Engineer: The target is an (S)-ureidoglycine aminohydrolase cupin domain-containing protein from Poaceae, possibly one domain of it: MASPMVATPVQLRTSTGRLSYSSSSPSAARRRFAAVRASAETMATEKLGIRVERNPPESRLSELGVRQWPKWGCEKSKFPWTYSAKETCYLLQGKVKVYPEGHGEEFVEIAAGDLVVFPKGMSCTWDVAEAVDKHYNFE

The starting design is a 66-residue minibinder: QKKLERYKAYDEDGNLVIFNIYEDIANIELPDPSGRVLGQYMKPVKLPVTEEEFRKAYEELKRLIQ

Predicted starting complex, target first:
Amino acid sequence: MASPMVATPVQLRTSTGRLSYSSSSPSAARRRFAAVRASAETMATEKLGIRVERNPPESRLSELGVRQWPKWGCEKSKFPWTYSAKETCYLLQGKVKVYPEGHGEEFVEIAAGDLVVFPKGMSCTWDVAEAVDKHYNFE
Amino acid sequence: QKKLERYKAYDEDGNLVIFNIYEDIANIELPDPSGRVLGQYMKPVKLPVTEEEFRKAYEELKRLIQ
Repeated sequence: MASPMVATPVQLRTSTGRLSYSSSSPSAARRRFAAVRASAETMATEKLGIRVERNPPESRLSELGVRQWPKWGCEKSKFPWTYSAKETCYLLQGKVKVYPEGHGEEFVEIAAGDLVVFPKGMSCTWDVAEAVDKHYNFE
Repeated sequence: QKKLERYKAYDEDGNLVIFNIYEDIANIELPDPSGRVLGQYMKPVKLPVTEEEFRKAYEELKRLIQ
């Protein structure tokens, strides 16, 4: 049986997911295989101020520390959002149309496998067609 | 006129769980003792939010971050 929960109203949110310390770089003589595996990138685009890099290699995710970032998820929904800080996120699951404020019906679609950067100060609407599971980091 | 309500609760292990209700959207956070947010889960809700809806959302948050 889950715990009963009672809470007090306060402000919308603040979050800090940036204090992770990590990572090791193995010293390496013979990294030619790793370099070959990292050659399949380049699908980064920018539209409406949103940068999308599709299916980055695991080496890039590891370099950024993505899988150590905090997690965020939501079910199918539609909601407004404002980015108080630059956010980088990586979608494990989901399909979302993001409508930046002031651009009418224009949108950027993001989906599982996307590494996405949202600029500080953007207000938008998220239209979530498939439930989201992502890692995220501010700044 | 948009309204945010924020609730604090503690689970059976003593972890702080924060519920934010903004209109008909709930966002649930699990901070660690240092205040770093480990994860969040968001879903639509009907007002007023029931204990069962809070519990279900908490279970999804735990699944998300395990």

How does it sit?

Analyst: Its fourth strand pairs with a target strand: binder L38, Q40 and M42 form backbone hydrogen bonds along target K71, G73 and E75. Binder Y41, K43 and P44 pack along this stretch, while L64 and I65 on the helix lean on target K71. All structures and effects on binding here are computed predictions, not measurements.

Engineer: Binder I28 has no stable target contact, and I65 rests on target K71. What would you anticipate from I28V+I65V?

Analyst: A predicted improvement, so this becomes the running best. V65 only grazes target K71, V28 remains out of contact, and the pose shifts, with binder K43 gaining a salt bridge to target E75. The smaller side chains may let the binder settle differently, though neither can be credited alone.

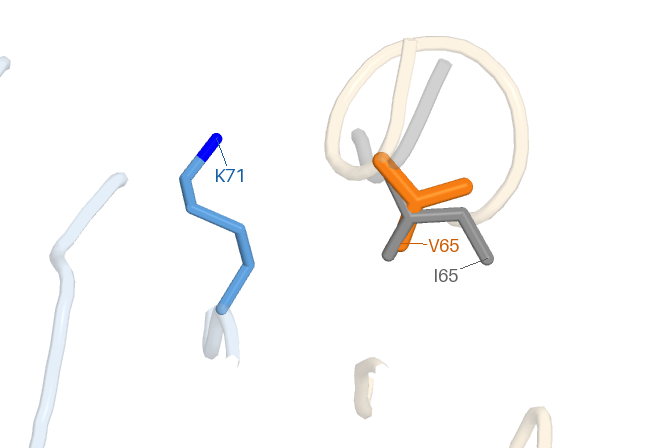
I65V beside target K71, with the old side chain gray, the new one orange and target residues blue. In every panel, a dashed line is a polar contact in that particular model; the text counts only contacts that most of the models share.

Engineer: K43 makes that salt bridge, and V65 grazes target K71. What is the net effect of K43Q+V65I?

Analyst: A large predicted loss, with no reliable pose. V65I merely restores the starting residue, so suspicion falls on glutamine, which lacks the charge to pair with target E75.

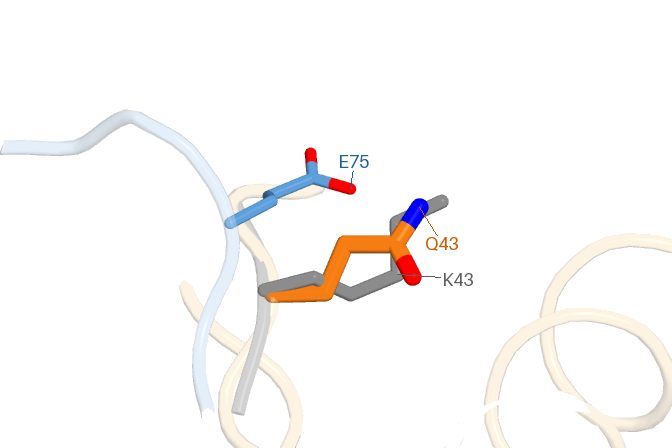
K43Q with target E75.

Engineer: Binder L38 bonds to target K71 through the backbone, and Y41 lies over target G73, C74 and E75. Is L38F+Y41Q an upgrade?

Analyst: No, it is a steep predicted downgrade, and the binder's placement becomes uncertain. Glycine leaves the target backbone exposed for a flat ring to cover, which glutamine may do poorly. The bulkier F38 could also contribute.

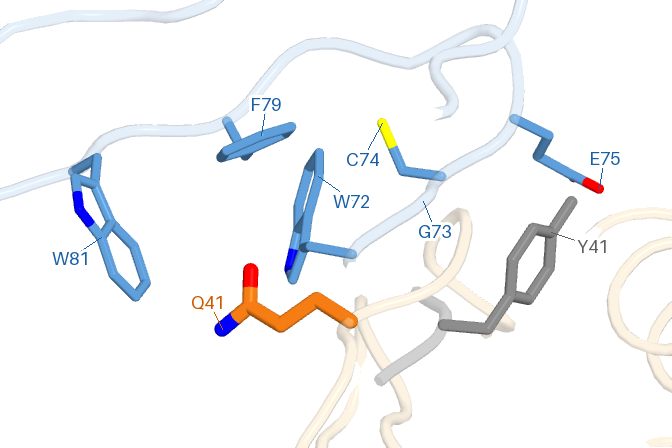
Y41Q with target W72, G73, C74 and E75.

Engineer: At those same positions, does L38V+Y41E damage the interface?

Analyst: Yes, predicted binding suffers badly, and no dependable pose emerges. The ring is gone again, and glutamate may repel target E75, although the effect of V38 cannot be separated out.

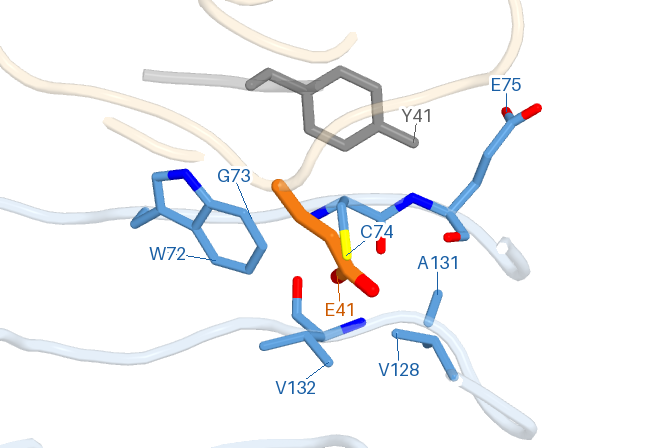
Y41E with target G73, C74 and E75.

Engineer: Binder Q40 pairs with the backbone of target K71 and G73, rests against W72 and hydrogen-bonds to Y136. Binder P44 touches target E75 and S77. Up, down or flat after Q40L+P44Q?

Analyst: Far down in the prediction. The binder adopts a different pose in which neither new residue keeps a stable contact. Leucine cannot replace glutamine's side-chain hydrogen bond, which may be part of the cause.

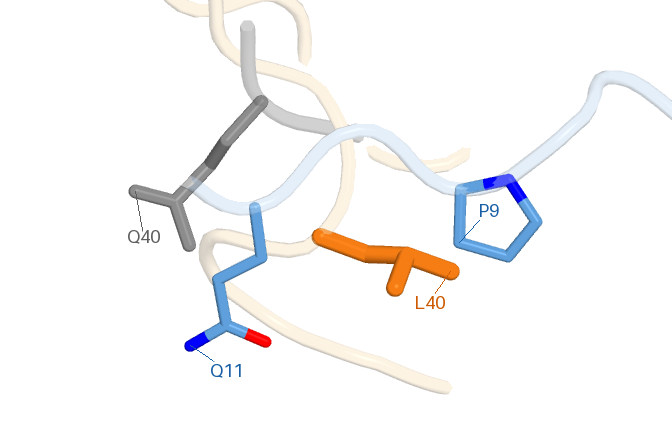
Q40L with target P9 and Q11.

Engineer: Binder V37 brushes target P70 and Y136, and K43 pairs with target E75. What would you expect from V37L+K43H?

Analyst: A large predicted decline. The pose shifts, and L37 keeps the same light contacts, while H43 touches target E75 without a salt bridge. Histidine is shorter than lysine and mostly neutral, so the lost charge pair is a plausible reason.

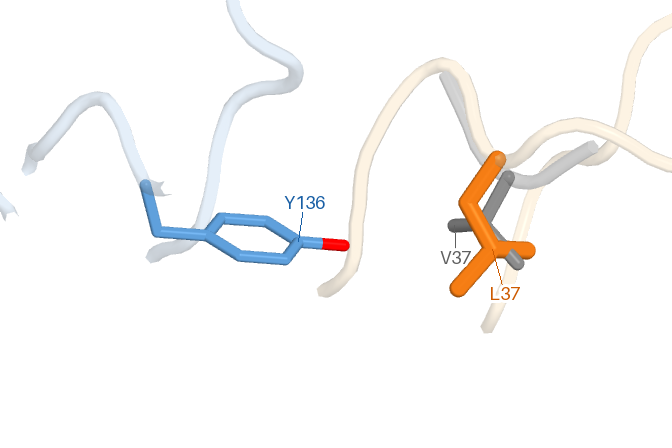
V37L with target Y136.

Engineer: Q40 bonds to target Y136, and P44 sits against target E75 and S77. What is the net effect of Q40H+P44S?

Analyst: A net loss in predicted binding. H40 keeps the backbone bonds and the packing against target W72 but loses the bond to Y136, while S44 makes a backbone hydrogen bond to target E75. As the pose shifts, E75 loses its backbone bond with binder M42 and its salt bridge with K43. Together, these losses probably outweigh the new bond.

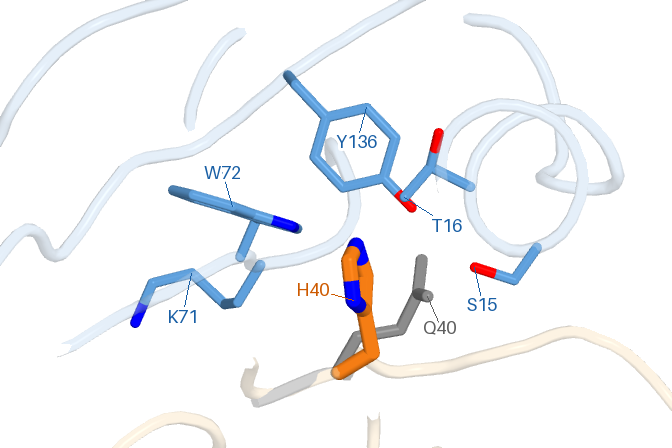
Q40H with target K71, W72 and Y136.

Engineer: Y41 covers target G73 through E75, and P44 meets target E75 and S77. Is Y41L+P44K an upgrade?

Analyst: No, it is a major predicted downgrade, without a trustworthy pose. Hydrophobic character alone may not replace the flat tyrosine ring, but this variant cannot separate the two substitutions.

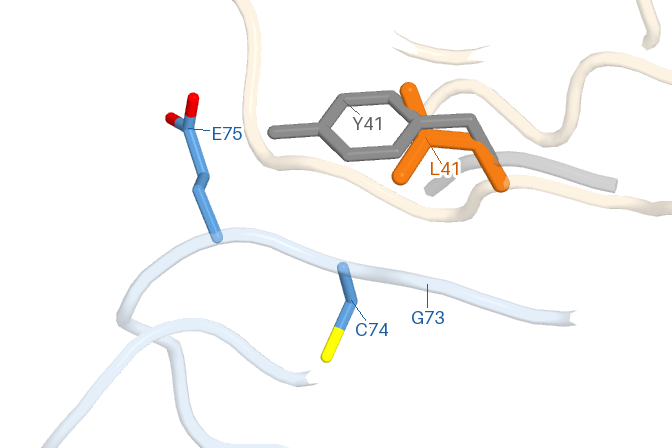
Y41L with target G73, C74 and E75.

Engineer: Binder L4 has no lasting target contact. M42 nestles against target W72, C74 and F79, with backbone bonds to G73 and E75. Does L4F+M42L harm the interface?

Analyst: Yes, binding is expected to suffer greatly. In a different pose, L42 touches the same side chains but loses the backbone bond to target E75. Branched leucine may fit less well than flexible methionine, or F4 may disturb the binder's fold.

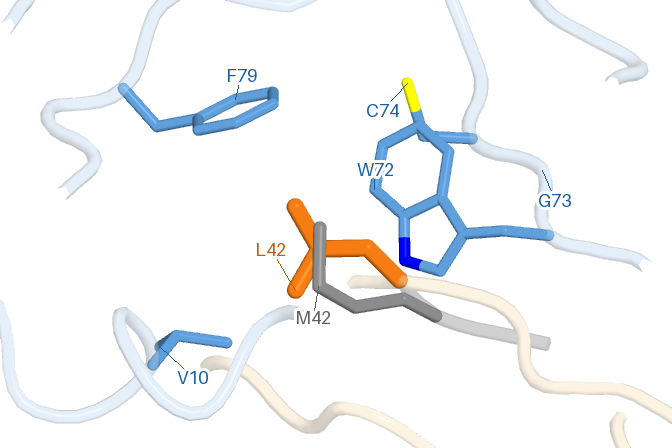
M42L with target W72, C74 and F79.

Engineer: Q40 and M42 both pair with the target strand and touch its W72. Up, down or flat after Q40L+M42V?

Analyst: Sharply down, as modelled. The pose shifts and neither new residue holds a contact. Binder K43 also loses its salt bridge, P44 leaves target E75, and L64 leaves target G73. The original pair probably anchors the surrounding interface.

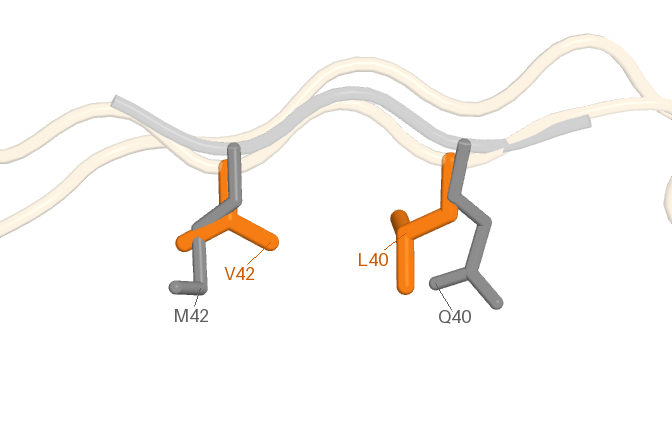
Close-up of the binder substitutions Q40L+M42V.

Engineer: Q40 bonds to target Y136, and K43 to target E75. What would you anticipate from Q40E+K43R?

Analyst: A large predicted decline, with no convincing placement. Both substitutions look conservative, but glutamate brings a charge beside target W72 and cannot donate a side-chain hydrogen bond. Arginine keeps the positive charge in a bulkier shape. Either could be responsible.

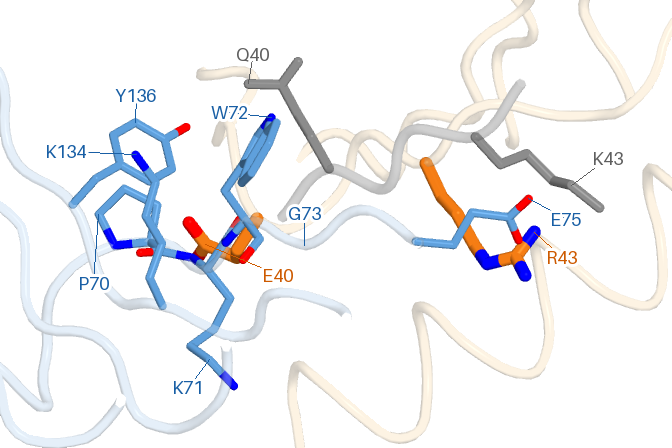
Q40E+K43R with target W72, E75 and Y136.

Engineer: Binder Y41 and M42 both pack around target C74. What is the net effect of Y41S+M42L?

Analyst: A heavy predicted loss, and the pose is unresolved. Serine is probably too small to cover the target strand, and this is another unfavorable variant containing L42.

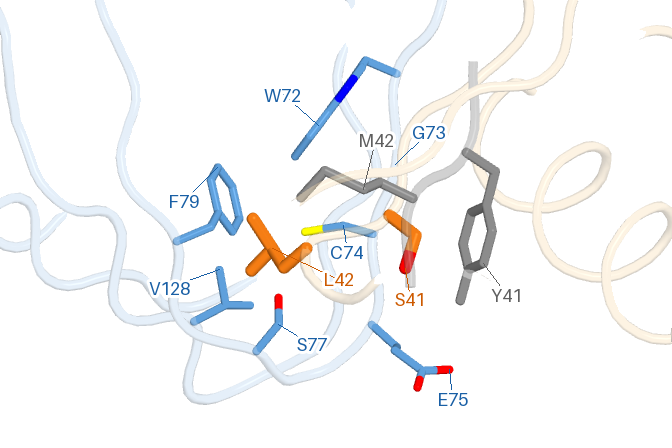
Y41S+M42L with target W72, G73, C74 and F79.

Engineer: Y41 lies along the target strand, while binder R63 has no stable contact. Is Y41S+R63K an upgrade?

Analyst: No, it is a severe predicted downgrade, again without a reliable pose. Since R63K is a mild change at a position making no contact, losing the tyrosine is the likelier cause.

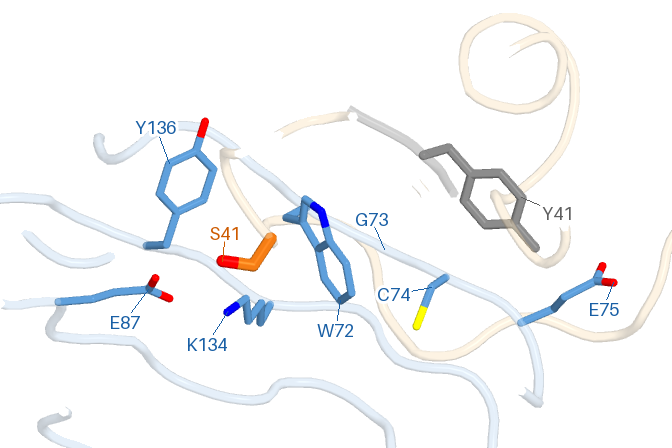
Y41S with target G73, C74 and E75.

Engineer: Binder G39 skims target K71. L64 makes a backbone hydrogen bond to that lysine and rests on target W72, G73 and D133. Does G39Y+L64D damage the interface?

Analyst: Yes, predicted binding suffers severely, and the binder cannot be placed with confidence. Aspartate may lose the hydrophobic packing and repel target D133, while tyrosine may crowd the space that glycine leaves.

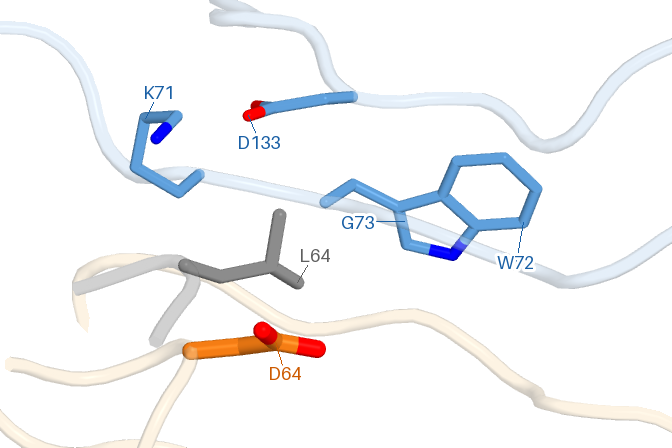
L64D with target K71, W72, G73 and D133.

Engineer: L38 pairs with target K71, and M42 sits among target W72, C74 and F79. Up, down or flat after L38I+M42N?

Analyst: Far down by prediction, with no credible pose. Short, polar asparagine seems poorly suited to that hydrophobic patch, though I38 may share the blame.

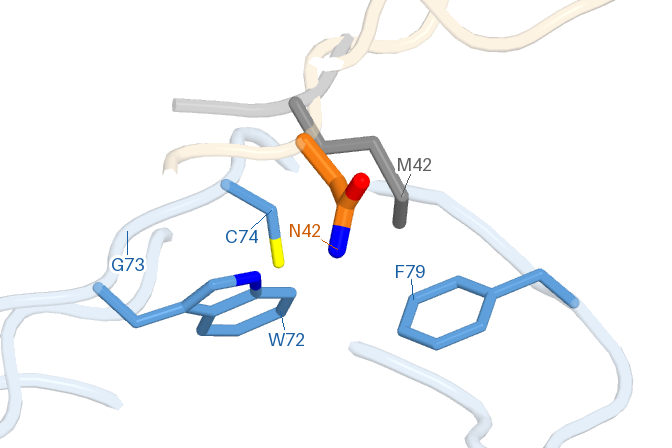
M42N with target W72, G73, C74 and F79.

Engineer: Binder K3 has no stable contact, and P44 touches target E75 and S77. What would you expect from K3L+P44K?

Analyst: A predicted improvement, making this the running best. K44 hydrogen-bonds to the backbone of target K78, while L3 stays out of contact. The pose shifts, and binder M42 gives up its backbone bond to target E75, so that bond appears dispensable. Lysine's reach may help, though L3 could act indirectly. This also points to Y41L as the likelier problem in Y41L+P44K.

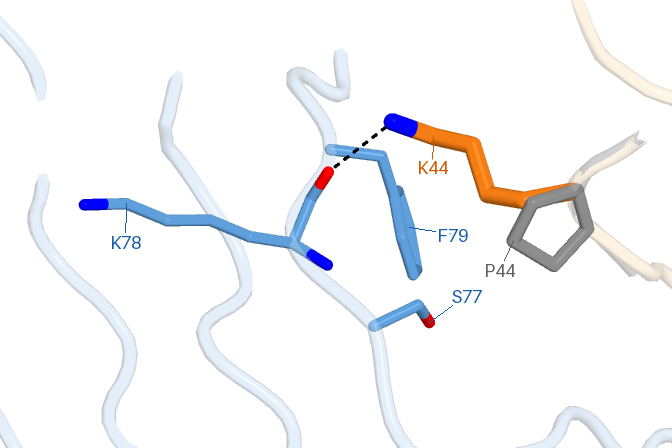
P44K with target S77, K78 and F79.

Engineer: Neither E5 nor E59 of the binder holds a target contact. What is the net effect of E5F+E59L?

Analyst: A net loss in predicted binding. The pose shifts and F5 meets target P4, while L59 stays out of contact. The contacts do not explain the decline.

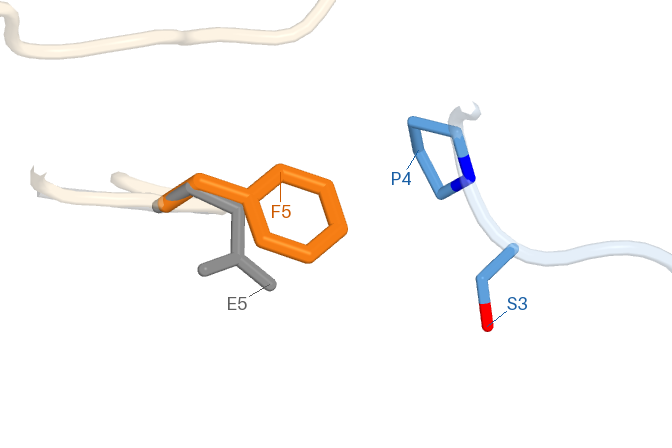
E5F with target S3 and P4.

Engineer: Which design is best overall?

Analyst: The one carrying K3L+I28V+P44K+I65V, predicted to bind far better than the start, with a confidently modelled interface: QKLLERYKAYDEDGNLVIFNIYEDIANVELPDPSGRVLGQYMKKVKLPVTEEEFRKAYEELKRLVQ

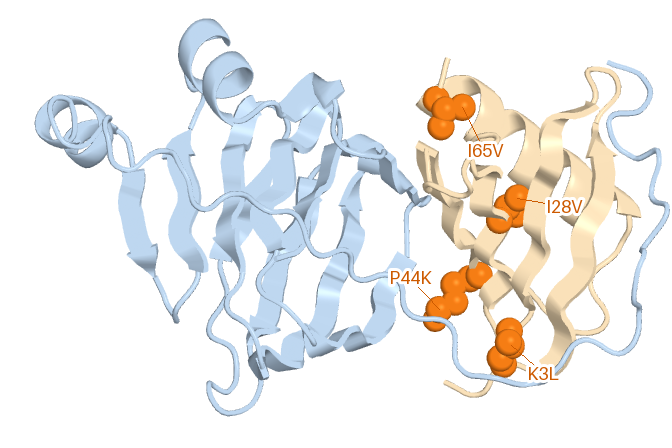
The final complex, with the target pale blue, the binder pale orange and side chains that differ from the start as orange spheres.

Engineer: What does this target want from a binder?

Analyst: The predictions favor a strand whose positions 38, 40 and 42 pair with the backbone of target K71 and G73. They favor glutamine at 40 to bond with target Y136, tyrosine at 41 to cover target G73 and C74, and methionine at 42 against target W72, C74 and F79. Lysine suits 43, opposite target E75, and 44, reaching the backbone of target K78. On the helix, the best design has leucine at 64 and the smaller valine at 65.

The predictions disfavor variants that remove the ring at 41, neutralize 43, replace Q40 or M42 even conservatively, or put an acid near target D133. Because the substitutions come in pairs, each preference remains an inference.